A histidine on a helix, in a patch shared with methionines and a leucine, marked the binding site on a bacterial 2-oxoacid:acceptor oxidoreductase. Neighbouring loops added a proline, cysteines and several polar residues. The binder was a nanobody (VHH). Every structure and binding outcome here was predicted by computer, not measured.

Target sequence: MSENESNLPEYFTDFNGKRKGKDEPVTVALWKDACKGCGMCVEMCPTNVWKMTETLVKWNGTMVTVDDPNNCTKCRLCEMHCPDFAIKIV

Starting nanobody: QVQLVESGGGLVQPGGSLRLSCAASRSISSDYYVGWYRQAPGKERESVASHFVTGYLYYADSVKGRFTISRDNAKNTVYLQMNSLKPEDTAVYYCTTYSTSYHEMSWGQGTQVTVSS

Predicted starting complex, target first:
Amino acid sequence: MSENESNLPEYFTDFNGKRKGKDEPVTVALWKDACKGCGMCVEMCPTNVWKMTETLVKWNGTMVTVDDPNNCTKCRLCEMHCPDFAIKIV
Amino acid sequence: QVQLVESGGGLVQPGGSLRLSCAASRSISSDYYVGWYRQAPGKERESVASHFVTGYLYYADSVKGRFTISRDNAKNTVYLQMNSLKPEDTAVYYCTTYSTSYHEMSWGQGTQVTVSS
């Protein structure tokens, strides 16, 4: 039996969902420590997978998190454009 | 599915300008992501400029201030204005679109841009 849904390093946080429009699993993975909170993924995503949040552990006080992984269409545009390489879509 | 045809590539001297066009086979409305990518020999394809559905504009650091993406929805055409061209801009340039309504990413066949003296 395999319960490992992700091939990603342990420093990724996995947000599991169902790919919107395709009825198949999707994982939106975020490397929280690498994210510098630029917000590009929030601005880029047409289906509102991402949101800005505040954190006390980042020097600028912001980062992103996954709002709803079920909104993901698996286009991978956020992954392809993240300057911190903090996003993986699986 | 959308068919994409790029044009406007060619040979240009350093410092020159080119305008690439990408004609779409059907209407590309505001709910379509549009983008330009490029690939130089021996290198990975990289995103150059994008116009996201949300209205957000992306430019790679290497082209900021020199390249401008635009679109004319009445003509179903996407443009890339490339100014102050450098030899390192030499690549095949690809147009792409993505529709969140159809979950469909489409790519053109590419147009060659060569910046050389």
């Amino acid at each position: 039996m395999s319960e490992n849904e992700s091939n990603l390093p342990e420093y990724f946080t996995d947000f599991n969902g169902k790919r919107k429009g395709k009825d198949e699993p999707v994982t939106v993975a975020l490397w929280k420590d690498a994210c510098k909170g630029c917000g590009m993924c929030v601005e880029m995503c047409p289906t509102n997978v991402w949101k800005m949040t505040e954190t006390l552990v980042k020097w600028n006080g912001t980062m992103v998190t996954v709002d709803d992984p079920n909104n993901c269409t698996k286009c991978r545009l956020c992954e392809m454009h993240c300057p911190d390489f903090a996003i993986k879509i699986v | 599915q959308v068919q994409l045809v790029e044009s406007g590539g060619g040979l240009v001297q350093p410092g020159g300008s080119l305008r690439l066009s990408c004609a779409a086979s059907r209407s590309i409305s505001s709910d379509y992501y549009v983008g330009w990518y490029r690939q130089a020999p021996g290198k990975e394809r990289e995103s150059v400029a994008s116009h996201f559905v949300t209205g957000y504009l992306y430019y790679a650091d290497s082209v900021k201030g020199r390249f401008t993406i635009s679109r004319d929805n009445a003509k179903n055409t996407v443009y890339l204005q490339m100014n102050s061209l450098k030899p390192e801009d030499t690549a095949v340039y690809y147009c792409t679109t993505y529709s969140t309504s159809y979950h469909e990413m489409s790519w053109g066949q590419g147009t060659q841009v060569t910046v050389s003296s």

Residues were numbered sequentially along each chain, not by an antibody scheme. At the start, the nanobody's CDR2 loop covered target Met40, Glu43, Met44, Pro46 and His81, while CDR1 met Leu77 and CDR3 reached the region around Thr73 and Cys75. From the framework, Ser47 hydrogen-bonded to target His81 and Tyr37 rested on target Met80. Each round made replacements in the parent sequence, meaning the best nanobody up to that point.

Round 1 combined Tyr33Trp in CDR1 with His103Arg in CDR3. Tyr33 had rested on target Leu77, and His103 on target Gly21, Lys22 and Thr73. Predicted affinity fell sharply, and the parent sequence stayed. The variant could not be placed reliably on the target, so no contacts explained the loss, though either larger side chain might have been hard to accommodate.

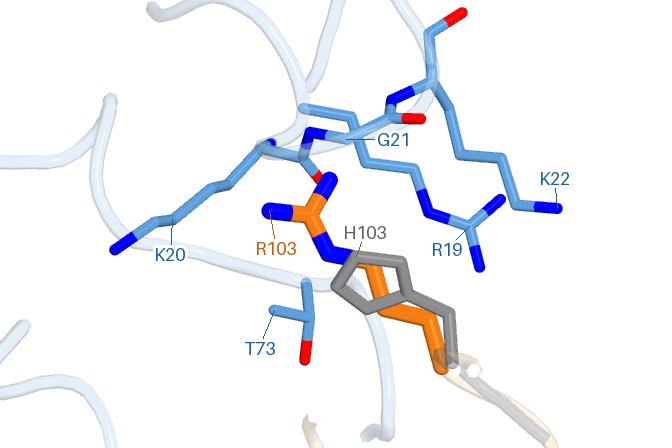
His103Arg overlaid on the parent pose near target Arg19, Lys22 and Thr73, with the old side chain gray, the new one orange and target residues blue. Here and below, any dashes link polar atoms that lie close in one sampled model; a bond that most other predictions lack is treated as absent in the text.

Round 2 made Tyr56Leu in CDR2 and Thr100Leu in CDR3. The tyrosine had lain against target Glu43 and Met44, the threonine against target Pro46. The pair outperformed in silico and entered the parent sequence. Both leucines kept those partners, while binder Ser50 gained a hydrogen bond to target His81 and binder Thr54 settled against target Met44 and Pro46. Leucine may have fitted these largely nonpolar surfaces better and let CDR2 sit closer, but neither replacement was tested alone.

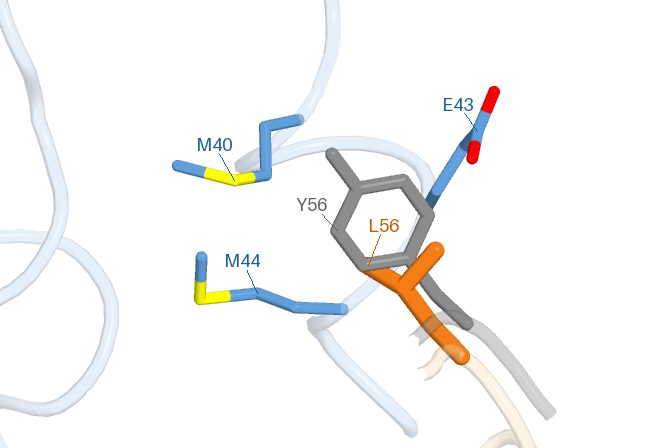
Tyr56Leu beside target Met40, Glu43 and Met44.

Round 3 tried Tyr33Leu, at the contact with target Leu77, and Tyr98Met in CDR3, where the tyrosine had hydrogen-bonded to target Thr73 and touched Cys75. The replacements were predicted to destabilize the complex greatly and were dropped. No dependable binding geometry emerged, possibly because two aromatic rings and a hydrogen bond went at once.

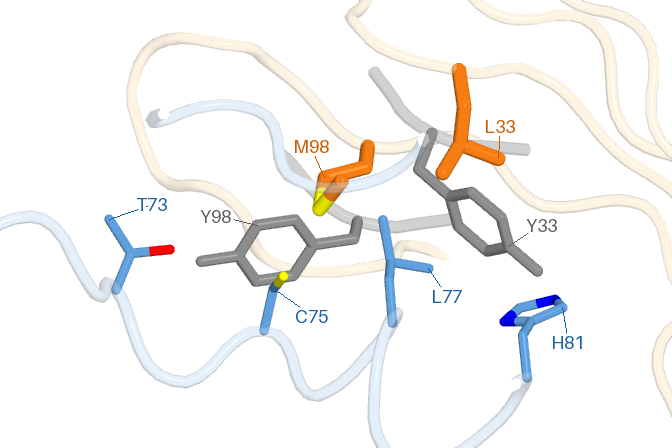
Tyr98Met and Tyr33Leu with target Thr73, Cys75, Leu77 and His81.

Round 4 paired Tyr33Asn with the reversion Leu56Tyr. The old residues had touched target Leu77 and target Glu43 and Met44, respectively. This variant underperformed badly in silico, and its placement was uncertain. Since the starting design had accommodated Tyr56, suspicion fell mainly on putting a small polar amide opposite the target's leucine.

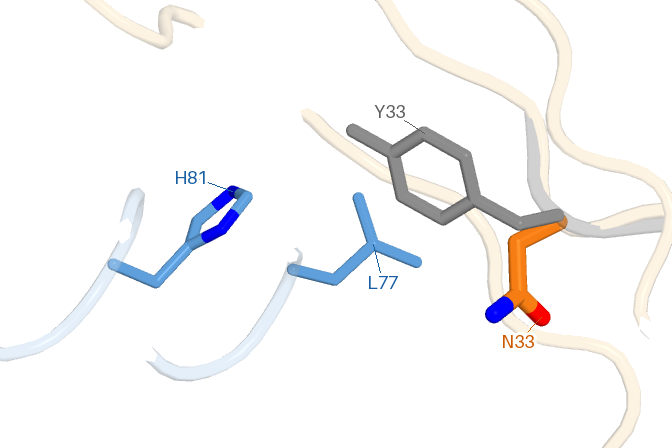
Tyr33Asn overlaid on the parent pose, near target Leu77 and His81.

Round 5 introduced Tyr33Ile, Phe52Leu and Leu56Arg. Phe52 in CDR2 had bridged target Met44, Leu77 and His81, sharing Leu77 with Tyr33, while Leu56 had covered target Glu43 and Met44. The set was expected to reduce affinity severely and was discarded. Without a credible complex, there was no evidence that arginine paired with target Glu43. Losing both rings may have hollowed out the interface.

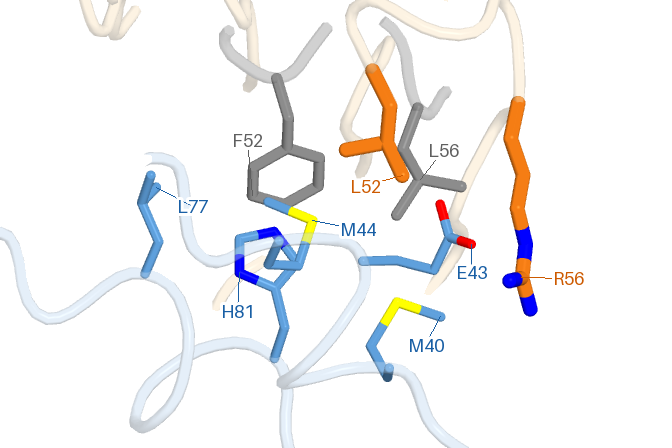
Phe52Leu and Leu56Arg among target Glu43, Met44, Leu77 and His81.

Round 6 tested Val53Met in CDR2 and Met105Tyr in CDR3, whose original side chains had met target Pro46 and Leu77, respectively. Predicted affinity rose, and both were carried forward. Met53 stayed on the proline. Tyr105 kept target Leu77, extended to Cys75 and Met80, and hydrogen-bonded to the Cys75 backbone. A broad ring with a polar tip plausibly suited this nonpolar patch edged by exposed backbone, although Met53 may also have contributed.

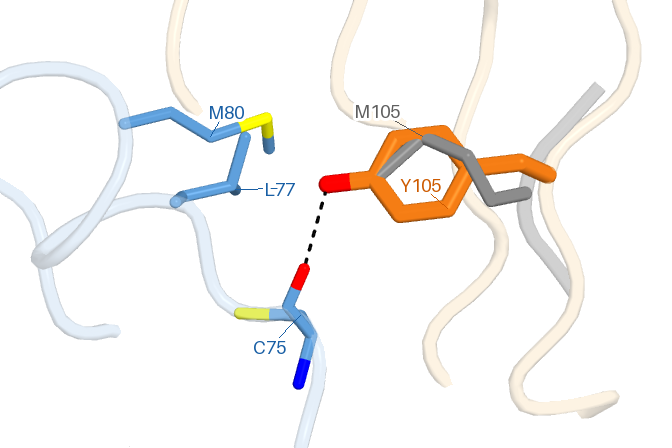
Met105Tyr beside target Cys75, Leu77 and Met80.

Round 7 brought Ser30Asn, Met53Ile and His103Gly. Ser30 in CDR1 had no consistent partner, Met53 had touched target Pro46, and His103 had leaned on target Lys22 and Thr73. The combination was predicted to stabilize the complex and became the parent sequence. Asn30 likewise found no steady partner, Ile53 kept the proline, and the Gly103 backbone hydrogen-bonded to target Arg19. Binder Tyr37 and Tyr105 both lost target Met80. Glycine's flexibility may have let the loop turn toward the arginine, but its share of the gain was not isolated.

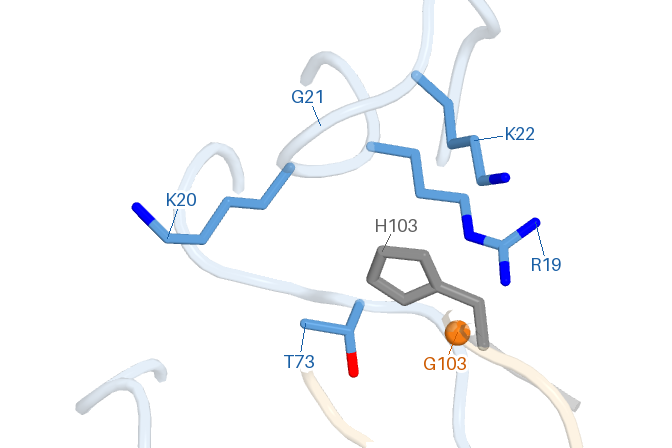
His103Gly near target Arg19, Lys22 and Thr73.

Round 8 joined Phe52Tyr to Tyr102Ser. Phe52 had sat among target Met44, Leu77 and His81, whereas Tyr102 in CDR3 had only grazed target Lys22. Predicted affinity dropped steeply, and neither was kept. The model gave no trustworthy arrangement. Burying a new hydroxyl at position 52 could have been costly, though Tyr102 might also have supported its own loop.

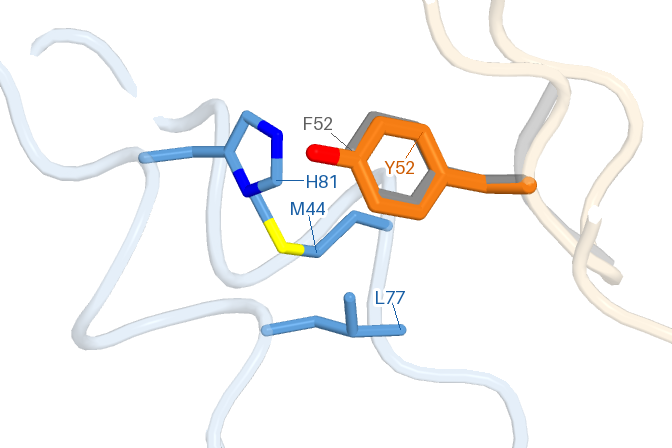
Phe52Tyr overlaid on the parent pose, among target Met44, Leu77 and His81.

Round 9 made Ile53Val, at the contact with target Pro46, and Tyr105Ile, where the tyrosine had covered target Cys75 and Leu77 and bonded to the Cys75 backbone. The variant underperformed by a wide margin in silico and had no well-defined position on the target. Valine had served at position 53 before, so losing the ring and hydroxyl of Tyr105 seemed the likelier cause.

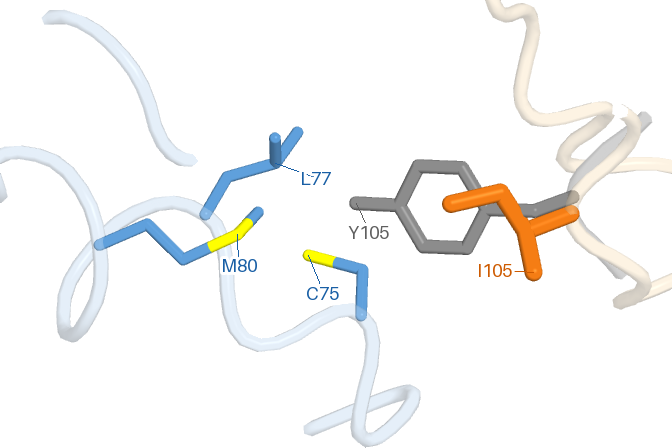
Tyr105Ile overlaid on the parent pose, beside target Cys75, Leu77 and Met80.

Round 10 tried Leu56Met and Gly103Thr. The leucine had rested on target Glu43 and Met44, and the glycine backbone had bonded to target Arg19. Predicted affinity was essentially unchanged, so the parent sequence stood. Met56 kept both partners and added target Met40, while Thr103 exchanged the arginine bond for contact with target Thr73. Either both positions tolerated some variety, or a gain at one offset a loss at the other.

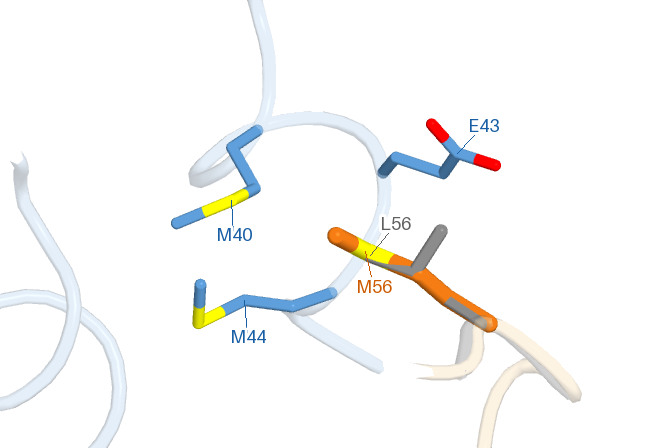
Leu56Met beside target Met40, Glu43 and Met44.

Round 11 combined Ser50Asp in CDR2 with Leu100Arg. The serine had hydrogen-bonded to target His81, and the leucine had covered target Pro46. The pair was predicted to destabilize the complex strongly and was set aside. No reliable contacts could be read, but partly burying two new charges may have cost more in lost hydration than the site could repay.

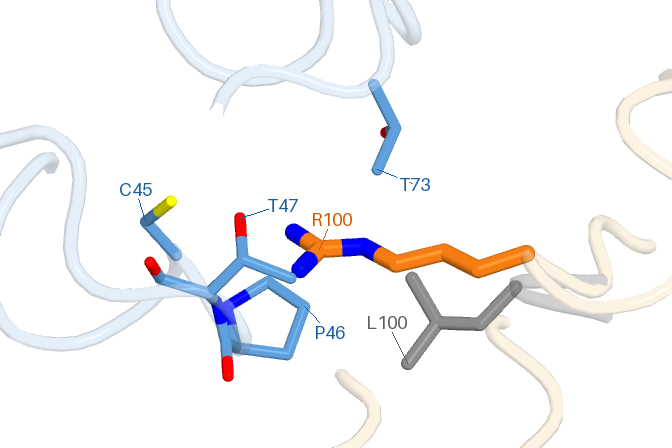
Leu100Arg overlaid on the parent pose, near target Cys45, Pro46, Thr47 and Thr73.

Round 12 tested Phe52Ile and Tyr98Phe. Phe52 had spanned target Met44, Leu77 and His81, while Tyr98 had touched target Cys75 and bonded to both the backbone and side chain of Thr73. A large fall in predicted affinity followed. Ile52 merely brushed target Leu77, and Phe98 retained target Cys75 but, lacking a hydroxyl, lost the hydrogen bonds. Binder Ile53 left target Pro46 and binder Thr54 left target Glu43. New contacts from binder Tyr32 to target Met44 and Pro46 apparently could not compensate for weakening two anchors.

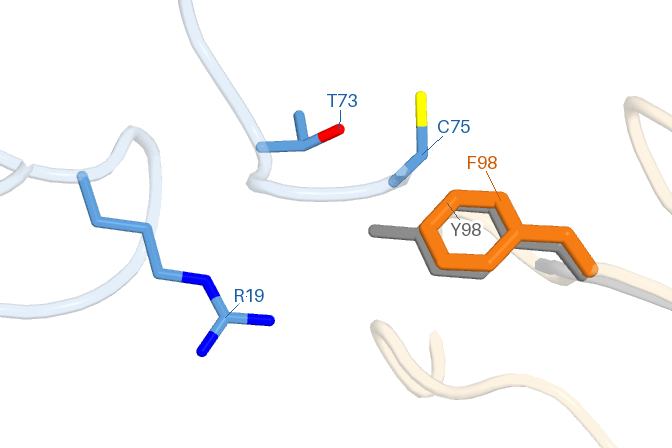
Tyr98Phe with target Arg19, Thr73 and Cys75.

Round 13 altered CDR3 through Tyr98His, Leu100Thr and Gly103His. The outgoing residues had engaged target Thr73 and Cys75, Pro46, and Arg19, in that order. The variant underperformed heavily in silico, with no convincing bound structure. Two replacements restored starting residues and may have undone earlier gains, while the shorter histidine at position 98 probably could not match tyrosine's reach.

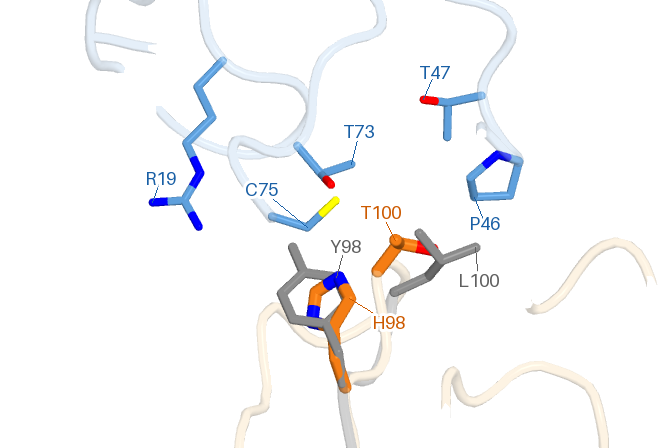
Tyr98His and Leu100Thr overlaid on the parent pose, near target Pro46, Thr73 and Cys75.

Round 14 introduced Ile53Met, Thr54Arg and Tyr98Met. Ile53 had touched target Pro46, and Tyr98 had held target Thr73 and Cys75. Thr54 had nestled among target Glu43, Met44 and Pro46, bonding to the Glu43 backbone. The trio was expected to reduce affinity greatly and was not retained. The nanobody shifted, leaving Met53 and Arg54 without steady partners and Met98 on target Cys75 and Leu77 without hydrogen bonds. Binder Tyr32 bonded to the target backbone at Glu43 and Met44, but Phe52 lost target His81 and Gly103 lost target Arg19. Because Met53 had been accommodated earlier, the other two replacements were the stronger suspects.

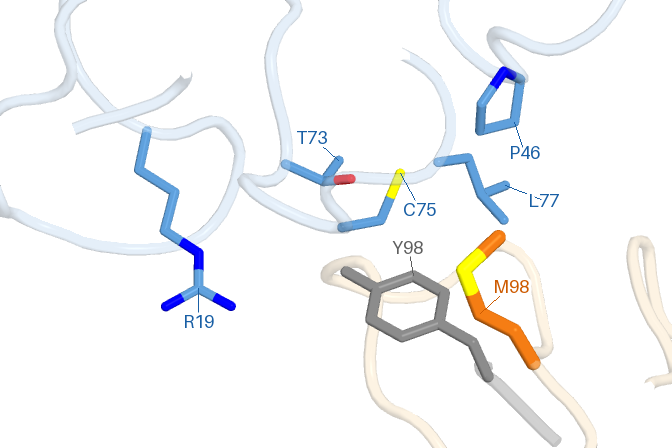
Tyr98Met among target Arg19, Pro46, Thr73, Cys75 and Leu77.

Round 15 made Ser50Asp, Phe52Leu and Leu100Trp. Ser50 had bonded to target His81, Phe52 had bridged target Met44, Leu77 and His81, and Leu100 had lain on target Pro46. Predicted affinity fell far below that of the parent sequence. Asp50 still bonded to the histidine, and Trp100 kept the proline while adding target Cys75 and a hydrogen bond to Thr73. However, Leu52 reached only target Met44, and binder Thr54 lost its hydrogen bond and much of its packing. The extra CDR3 contacts seemingly did not make up for a loosened CDR2.

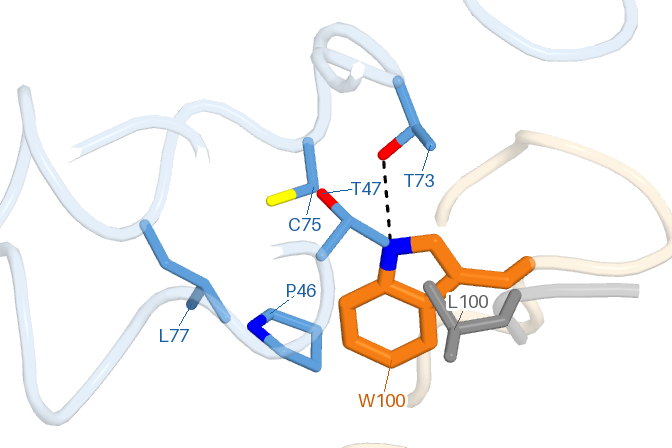
Leu100Trp beside target Pro46, Thr73 and Cys75.

Round 16 paired Tyr33Ser with Leu100Phe, at positions that had touched target Leu77 and Pro46, respectively. The pair was predicted to destabilize the complex severely and was dropped. Its binding geometry was unresolved. The result matched every other variant lacking Tyr33, although the bulkier residue at position 100 could have contributed.

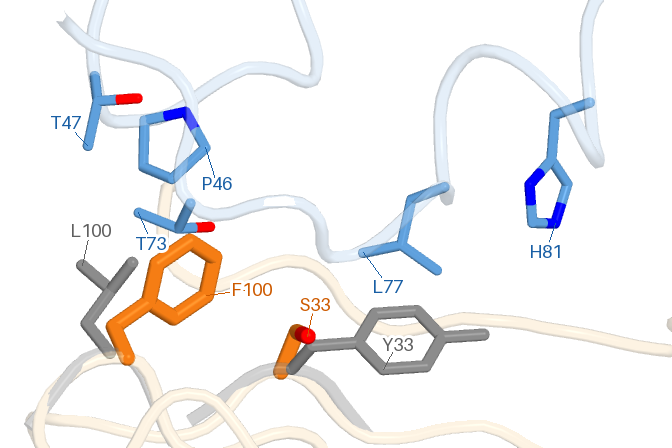
Leu100Phe and Tyr33Ser overlaid on the parent pose, near target Pro46, Thr73, Leu77 and His81.

The best design overall came from round 7 and differed from the start by Ser30Asn, Val53Ile, Tyr56Leu, Thr100Leu, His103Gly and Met105Tyr. It far outperformed the starting nanobody in silico, and its interface was predicted with moderate confidence.

Final sequence: QVQLVESGGGLVQPGGSLRLSCAASRSISNDYYVGWYRQAPGKERESVASHFITGLLYYADSVKGRFTISRDNAKNTVYLQMNSLKPEDTAVYYCTTYSLSYGEYSWGQGTQVTVSS

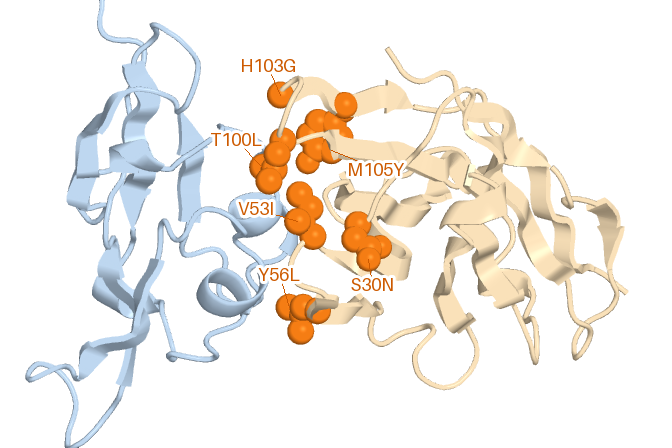
The whole final complex, with the target pale blue, the binder pale orange and side chains that differ from the start as orange spheres.

The predictions favored a binder built around aromatic side chains: Phe52 among target Met44, Leu77 and His81, Tyr33 on target Leu77, and Tyr98 and Tyr105 combining ring packing with hydrogen bonds to target Thr73 and the Cys75 backbone, respectively. Around these, they favored small neutral hydrogen-bonding residues, with Ser47 and Ser50 at target His81 and Thr54 at the target Glu43 backbone. Medium-sized nonpolar side chains suited the remaining surfaces, with Ile53 and Leu100 on target Pro46 and leucine or methionine at position 56 over target Glu43 and Met44. Position 103 accommodated glycine or threonine.

The predictions disfavored every variant that replaced one of those four aromatics, even with another ring, and every variant that added a charge at the interface. Because replacements always came in groups, these preferences remained inferences about individual positions. Across the rounds, preserving the aromatic anchors and the close fit of CDR2 appeared to matter more to predicted affinity than adding contacts elsewhere.